# Shaping a nanobody against RelE

One glutamine, near the end of a helix in the addiction module toxin RelE from Selenomonadaceae, touches all three binding loops of the nanobody explored here. Every structure and outcome below is a prediction, and none rests on a binding measurement.

The target sequence: MISFPLFTELEAKRDTINAKFHRETEPQLIERFQQFGFVPRDGEDPHYMSLKEKSTGNLYLLTCSAYEITIMFEHIRTGEAIKICEISNFALSAHTIMNIVIASIDSWLQYGVVYDYRKAQNFEDYLMK

The starting nanobody: QVQLQESGGGLVQAGGSLRLSCAASGTTISGYAMGWYRQAPGKEREFVATIRINGRTDYADSVKGRFTISRDNAKNTVYLQMNSLKPEDTAVYYCAVRDLSALPSGDFVGYWGQGTQVTVSS

The two are predicted to dock like this:
Amino acid sequence: MISFPLFTELEAKRDTINAKFHRETEPQLIERFQQFGFVPRDGEDPHYMSLKEKSTGNLYLLTCSAYEITIMFEHIRTGEAIKICEISNFALSAHTIMNIVIASIDSWLQYGVVYDYRKAQNFEDYLMK
Amino acid sequence: QVQLQESGGGLVQAGGSLRLSCAASGTTISGYAMGWYRQAPGKEREFVATIRINGRTDYADSVKGRFTISRDNAKNTVYLQMNSLKPEDTAVYYCAVRDLSALPSGDFVGYWGQGTQVTVSS
């Protein structure tokens, strides 16, 4: 009979989800990021990638960490850096994560606005902002 | 079939002004960020200005303060006002629809215009 789990049980479940993500989902995502146009920043480690807009020099810096995937937009000439994507739900599929990444870049490109997939998934929360 | 038609280019003296227009058909520009790019002979195409759906703009450092991008969604048209023109502004100017679908090309441009020549004499 399940009651409310202990915090240590929640942490163990998260560790299991994250381990599965890094073993199974992350390799698929790295391949999809590279197909999209991301390249490793330092030549070898695909956990640190960039996408450069050729004509401006502006960068989309993608980082795959133990806990989250982030994209920083960096305006090369002003030094402005903004986190435009943050995904910490590692139970999501590679397909869903890729769609969030695309939506985040598109929102920034088209509106200059940070996309929050959690608010987009819950339309009522989007309206309450 | 998206088409972008630039106009307003020409020959102008240094310090002068020109206004470029880009009339779009086959798409509604109100749904896209739009851009102006330019290419001088023997050089790579470079970014000049962009205007986003919500009106936010950005400019290349070389033109900031001299050039102004604007849009008229009712006319489906984008403009580039170019003031205080310099000989180094001489180039073919291209209007562009900014879109992720053409990402492999190295720019976020889905459709390019035909280009209009701007020549600034010294």
């Amino acid at each position: 009979m399940i009651s409310f789990p202990l915090f240590t049980e929640l942490e163990a479940k998260r560790d299991t989800i994250n381990a599965k993500f890094h073993r199974e989902t992350e390799p698929q995502l790295i391949e999809r990021f590279q197909q999209f146009g991301f390249v490793p920043r330092d030549g070898e480690d695909p956990h640190y990638m960039s996408l450069k807009e050729k004509s401006t020099g502006n960068l989309y810096l993608l980082t795959c960490s133990a806990y989250e995937i982030t994209i920083m937009f960096e305006h090369i000439r002003t030094g402005e850096a903004i986190k435009i994507c943050e995904i910490s739900n590692f139970a999501l599929s590679a397909h869903t994560i890729m769609n969030i990444v695309i939506a985040s870049i598109d929102s920034w490109l088209q509106y200059g606005v940070v996309y929050d997939y959690r608010k987009a998934q819950n339309f009522e929360d989007y309206l309450m902002k | 079939q998206v088409q972008l038609q630039e106009s307003g280019g020409g020959l102008v003296q240094a310090g002068g002004s020109l206004r470029l227009s880009c009339a779009a058909s086959g798409t509604t520009i109100s749904g896209y960020a739009m851009g102006w790019y330019r290419q001088a002979p023997g050089k790579e195409r470079e970014f000049v200005a962009t205007i986003r759906i919500n009106g936010r703009t950005d400019y290349a450092d070389s033109v900031k303060g001299r050039f102004t991008i604007s849009r008229d969604n009712a006319k489906n048209t984008v403009y580039l006002q170019m003031n205080s023109l310099k000989p180094e502004d001489t180039a073919v100017y291209y209007c562009a629809v900014r879109d992720l679908s053409a990402l492999p090309s190295g720019d976020f441009v889905g459709y390019w215009g035909q280009g209009t020549q701007v020549t600034v004499s010294s």

That glutamine is the target's Gln110. Numbering runs sequentially along each chain rather than following an antibody scheme, and every edit is to the nanobody.

## Around the helix end

What happens with lysine in place of Arg52, a CDR2 residue that hydrogen-bonds to the backbone of the target's Trp108 and Leu109 and rests against Gln110 and Tyr111? The variant ranks better and becomes the best design so far. Lysine keeps those contacts and adds the target's Gly112. The change in contacts is small, but a slimmer tip may fit more easily here.

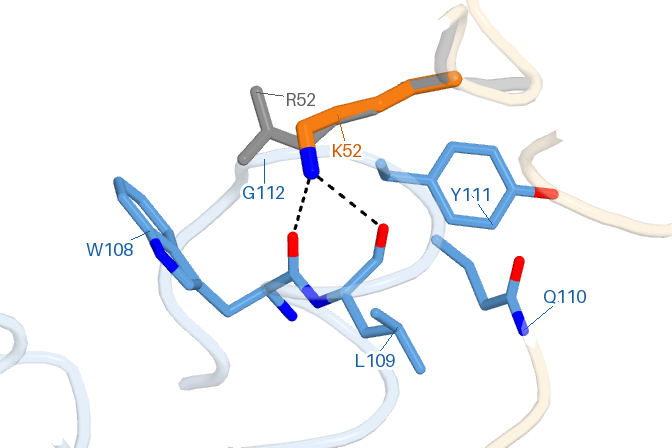
Lysine in place of Arg52 beside target residues Trp108 to Gly112, with the old side chain gray, the new one orange and the target blue. Only one of the repeated predictions is pictured each time, with dashes for its possible hydrogen bonds; a bond that most other predictions lack is treated as absent in the text.

How does the design take asparagine in place of Tyr32, glutamine in place of Asp58 and serine in place of Arg98 together? On the target, Tyr32 grazes Gln110, Asp58 hydrogen-bonds to His75, and Arg98 forms a salt bridge with Glu53 while touching Leu109 and Gln110. This variant scores far below the best design so far. No reliable binding pose emerges, and the blame cannot be assigned to one edit.

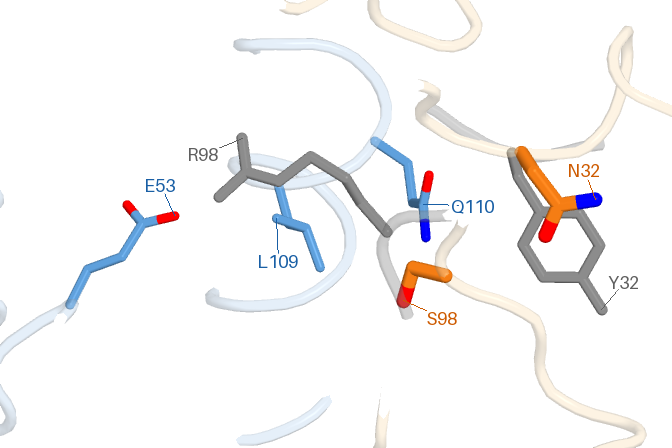
Serine at 98 and asparagine at 32, laid onto the earlier pose near the target's Glu53, Leu109 and Gln110.

## CDR3 and the Lys54 loop

What about tyrosine in place of Gly106, whose backbone hydrogen-bonds to that of the target's Lys54? The ranking hardly moves, so glycine stays. Tyrosine only brushes Lys54, suggesting that the bond is dispensable and the ring adds little.

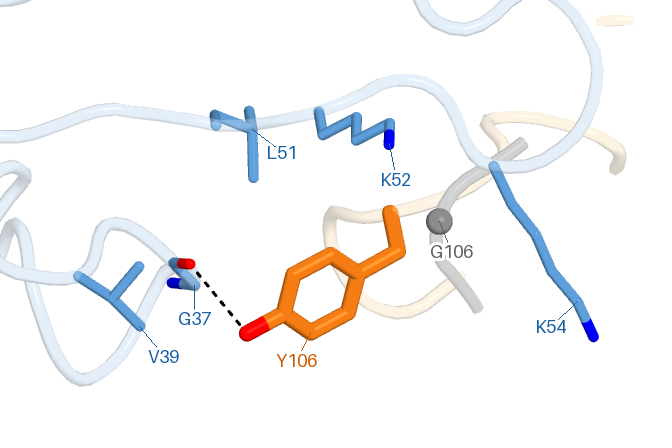
Tyrosine in place of Gly106, near the target's Leu51, Lys52 and Lys54.

Next door, Asp107 hydrogen-bonds to the backbone of the target's Lys54 and Ser55 and to the Ser55 side chain, despite the like charge of nearby Glu53. What does histidine in its place do? It is expected to hurt badly. Histidine makes no lasting target contact, probably because its ring cannot reproduce a compact carboxylate's hydrogen bonds.

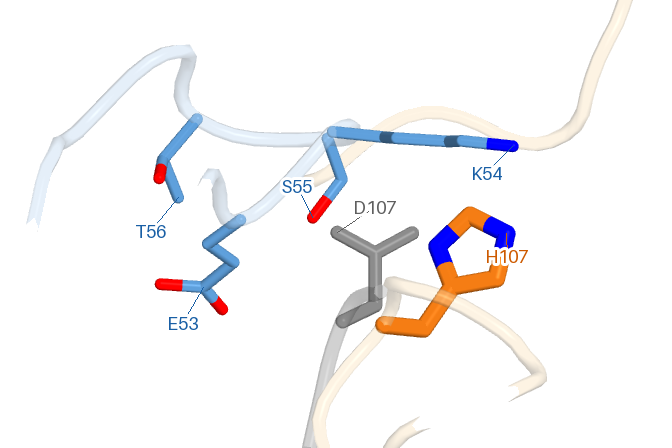
Histidine in place of Asp107, beside target residues Glu53 to Thr56.

And asparagine in place of Asp107, offering that same loop a similar shape without the charge? It too comes out far behind in the prediction. Asparagine merely skims the target's Glu53, Lys54 and Ser55. The loop seems to favor a charged hydrogen-bond acceptor, even with a glutamate close by. Aspartate remains.

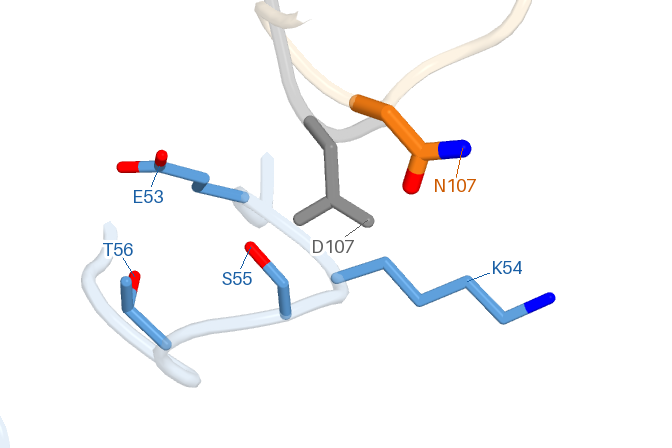
Asparagine in place of Asp107, beside target residues Glu53 to Thr56.

## The CDR1 and CDR2 flanks

Does valine in place of Tyr32, the CDR1 residue grazing the target's Gln110, make a difference? The variant ranks about level and is not kept. Valine touches Gln110 just as lightly, while the nanobody's Arg98 loses contact with the target's Leu109. The aromatic ring appears to contribute little.

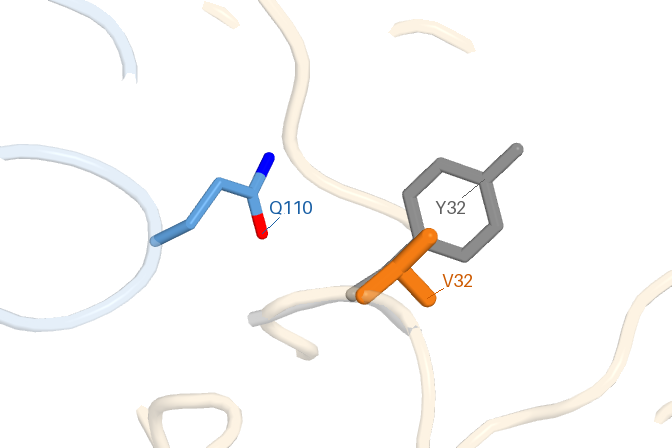
Valine in place of Tyr32, near the target's Gln110.

What follows from asparagine in place of Asp58, the CDR2 partner of the target's His75? The design ranks worse. Asparagine holds no steady contact, and the distant backbone bond from the nanobody's Gly106 to the target's Lys54 also goes. A negative charge plausibly suits this patch, where the target's Arg77 lies near His75.

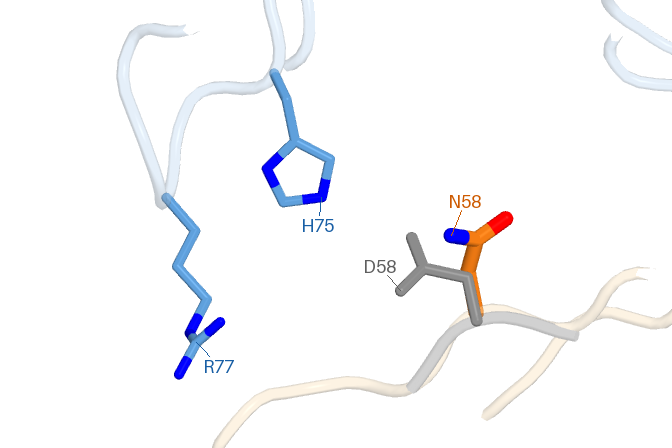
Asparagine in place of Asp58, near the target's His75 and Arg77.

How does proline fare in place of Tyr32, at that light contact with the target's Gln110? It scores far below the best design so far, and the prediction finds no dependable pose. Since valine is tolerated, the likely cause is proline's constrained backbone, which could disturb the neighboring Ala33 and its bond to Gln110.

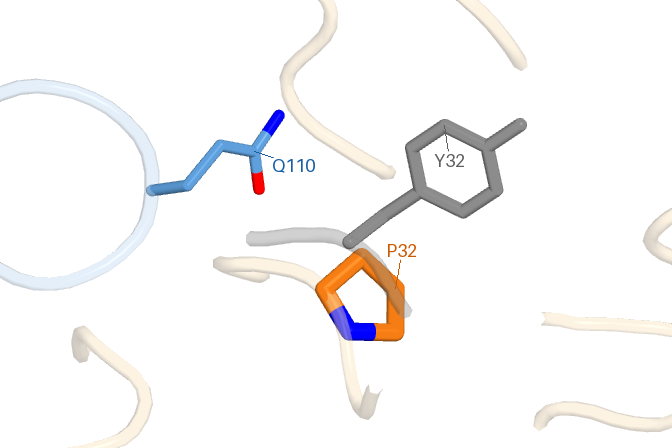
Proline in place of Tyr32, near the target's Gln110.

## Between helix and strand

What comes of isoleucine in place of Arg98, phenylalanine in place of Leu100 and proline in place of Gly106? On the target, Arg98 pairs with Glu53 and touches Leu109 and Gln110, Leu100 lies against Phe36, Ile102, Ile105 and Asp106, and Gly106 bonds to Lys54. The combination ranks worse. Phenylalanine reaches the target's Leu51 and Leu109, but proline only leans on Lys54, and isoleucine retains just the backbone bond to Gln110. The nanobody's Lys52 also loses its bond to Trp108. The missing polar contacts may outweigh the added packing, though no edit is isolated.

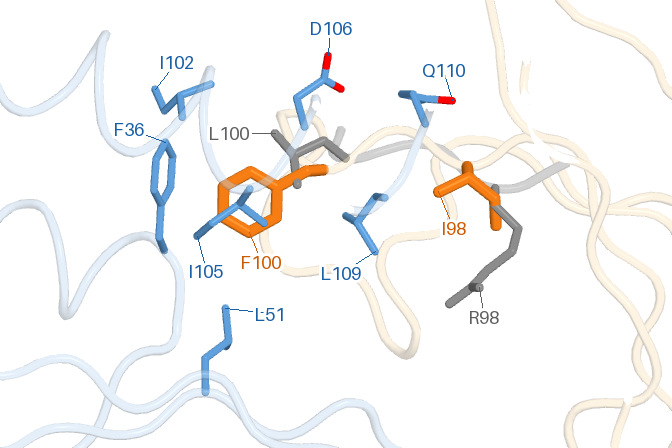
Phenylalanine at 100 and isoleucine at 98, near the target's Phe36, Leu51, Ile105, Leu109 and Gln110.

What if the only edit is proline in place of Arg98, with its links to the target's Glu53, Leu109 and Gln110? The variant falls far behind, with no convincing pose. Proline cannot form the salt bridge and may also distort the base of CDR3, so charge need not be the whole explanation.

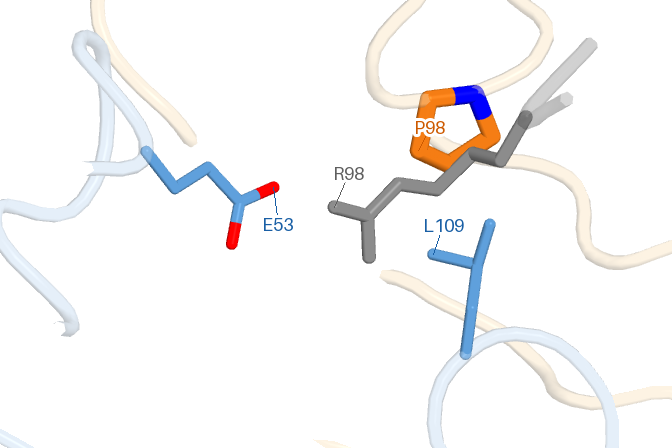
Proline in place of Arg98, laid onto the earlier pose near the target's Glu53 and Leu109.

Ala33 in CDR1 sits against the target's Gln110 and hydrogen-bonds to it through its own backbone. How does asparagine do in its place? It ranks far worse, and no trustworthy pose is found. A larger, polar side chain probably crowds this close approach.

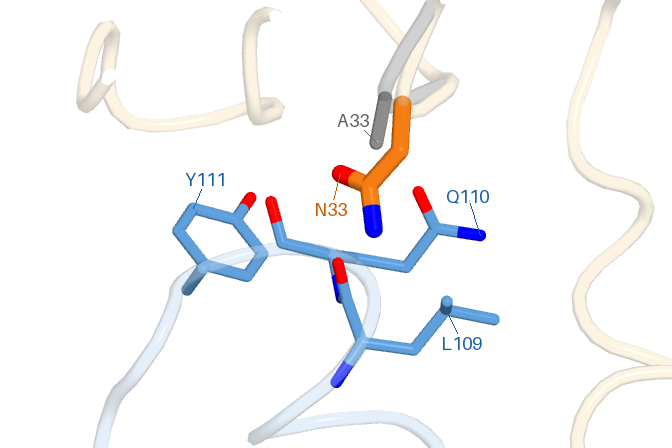
Asparagine in place of Ala33, laid onto the earlier pose near the target's Leu109, Gln110 and Tyr111.

What about isoleucine in place of Leu100, phenylalanine in place of Pro104 and aspartate in place of Phe108? Leu100 touches the target's Phe36 and the helix around Ile105, Pro104 has no steady partner, and Phe108 covers the target's Leu51, Glu53, Tyr60 and Leu109. The variant comes out ahead, and all three edits are carried forward.

Ile100 stays on the helix, Phe104 settles against the target's Phe36, Leu51, Ile102 and Ile105, and Asp108 hydrogen-bonds to the target's Lys54 and Ser55. The nanobody's Tyr37 and Tyr59 also gain bonds, to Ser55 and Arg77 respectively. CDR3 seems to rearrange, matching a ring to the oily patch and a carboxylate to the polar loop, but the credit belongs to the set.

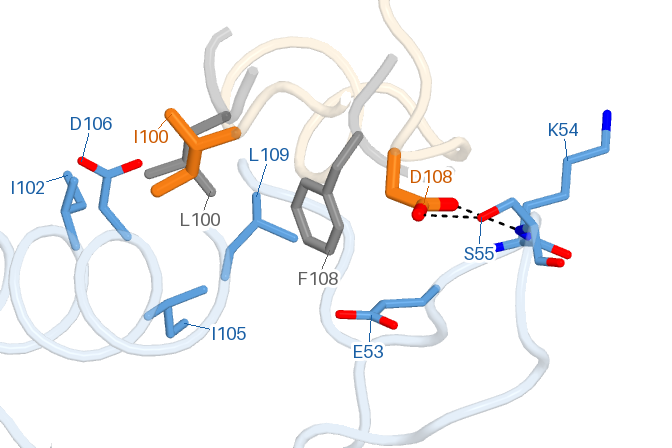
Isoleucine at 100 and aspartate at 108, near the target's Glu53 to Ser55, Ile102, Ile105 and Leu109.

Leu103 in CDR3 now rests on the target's Leu51, Glu53 and Tyr60. What does phenylalanine in its place bring? It scores above the best design so far and takes over. The ring trades Tyr60 for the target's Phe36, which Ile100 also regains, while Phe104 leaves Leu51, Ile102 and Ile105. The broader side chain probably fills the space between Phe36 and the strand more snugly.

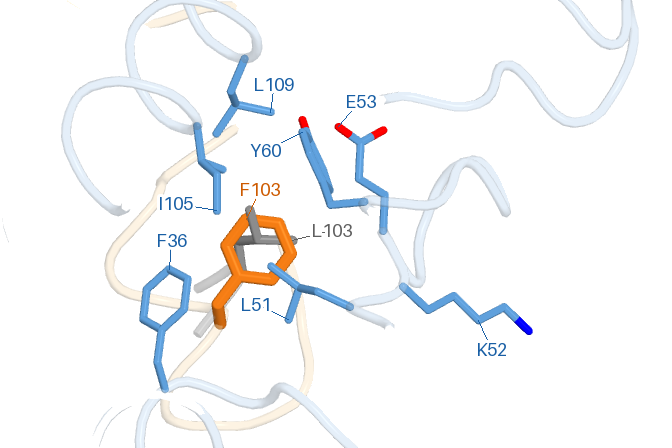
Phenylalanine in place of Leu103, among the target's Phe36, Leu51, Glu53 and Tyr60.

## Along the target helix

What happens with leucine in place of Lys52, which bonds to the backbone of the target's Trp108 and Leu109 and touches Gln110 to Gly112? The prediction is essentially unchanged, and lysine stays. Leucine rests on Gln110 and Tyr111 without those hydrogen bonds, suggesting that fit matters more here than charge.

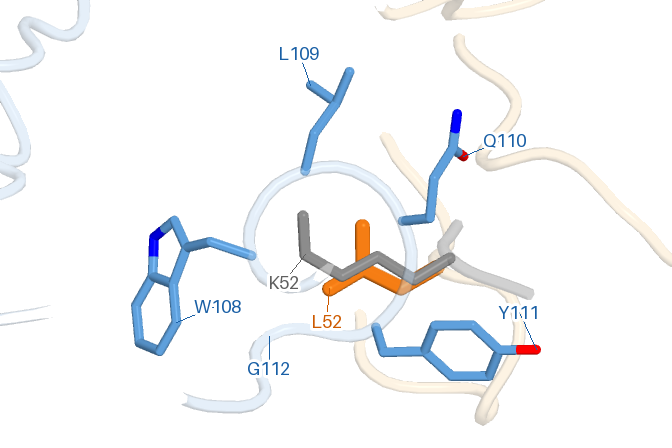
Leucine in place of Lys52, beside target residues Trp108 to Gly112.

How about tyrosine in place of Asp99, alanine in place of Ile100 and leucine in place of Phe104? On the target, Asp99 brushes Leu109 and Gln110, Ile100 contacts Phe36, Ile105 and Asp106, and Phe104 lies on Gln35 and Phe36, with a backbone bond to the latter. Together the edits are expected to hurt. Tyrosine makes only glancing contacts, alanine gains a backbone bond to Asp106 but loses Phe36, and leucine keeps only the packing on Phe36. Thinner coverage of that patch is a plausible cause, though the effects cannot be separated.

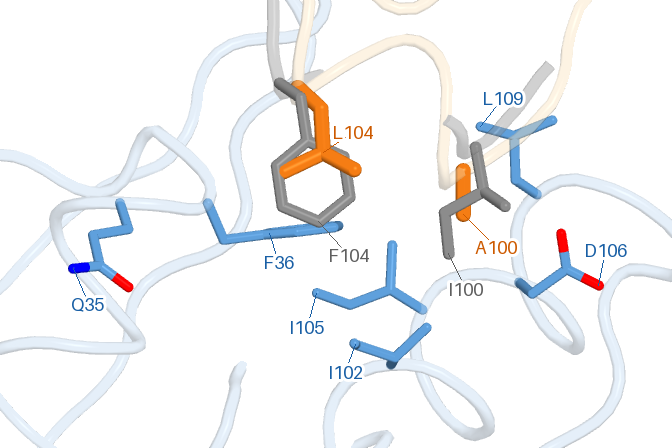
Alanine at 100 and leucine at 104, near the target's Gln35, Phe36, Ile105 and Asp106.

## What the target wants

The best design overall carries Lys52, Ile100, Phe103, Phe104 and Asp108. It ranks far better than the start, with a confidently predicted interface.

Its sequence: QVQLQESGGGLVQAGGSLRLSCAASGTTISGYAMGWYRQAPGKEREFVATIKINGRTDYADSVKGRFTISRDNAKNTVYLQMNSLKPEDTAVYYCAVRDISAFFSGDDVGYWGQGTQVTVSS

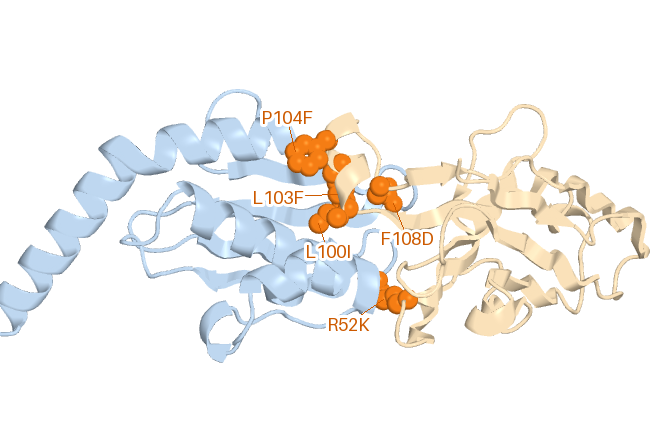
The final complex, with the target pale blue, the nanobody pale orange and side chains that differ from the start as orange spheres.

Around the target's Gln110, the predictions favor a close fit, with small Ala33, backbone bonds from Ile53 and Arg98, and lysine or leucine at nanobody position 52. Arg98 also supplies a positive partner for the target's Glu53. The patch around the target's Phe36, Leu51 and Ile105 appears to suit substantial hydrophobic side chains at 100, 103 and 104, with the clearest evidence for phenylalanine at 103.

The predictions also favor aspartate at 58, facing the target's His75 and Arg77, and a carboxylate against its Lys54 and Ser55. Asp107 makes that loop's hydrogen bonds at first, and Asp108 makes them in the final design. Positions 32 and 106 allow some variation, but the predictions argue against proline at 32 or 98, asparagine at 33, and neutral replacements for the aspartates that hold these polar sites.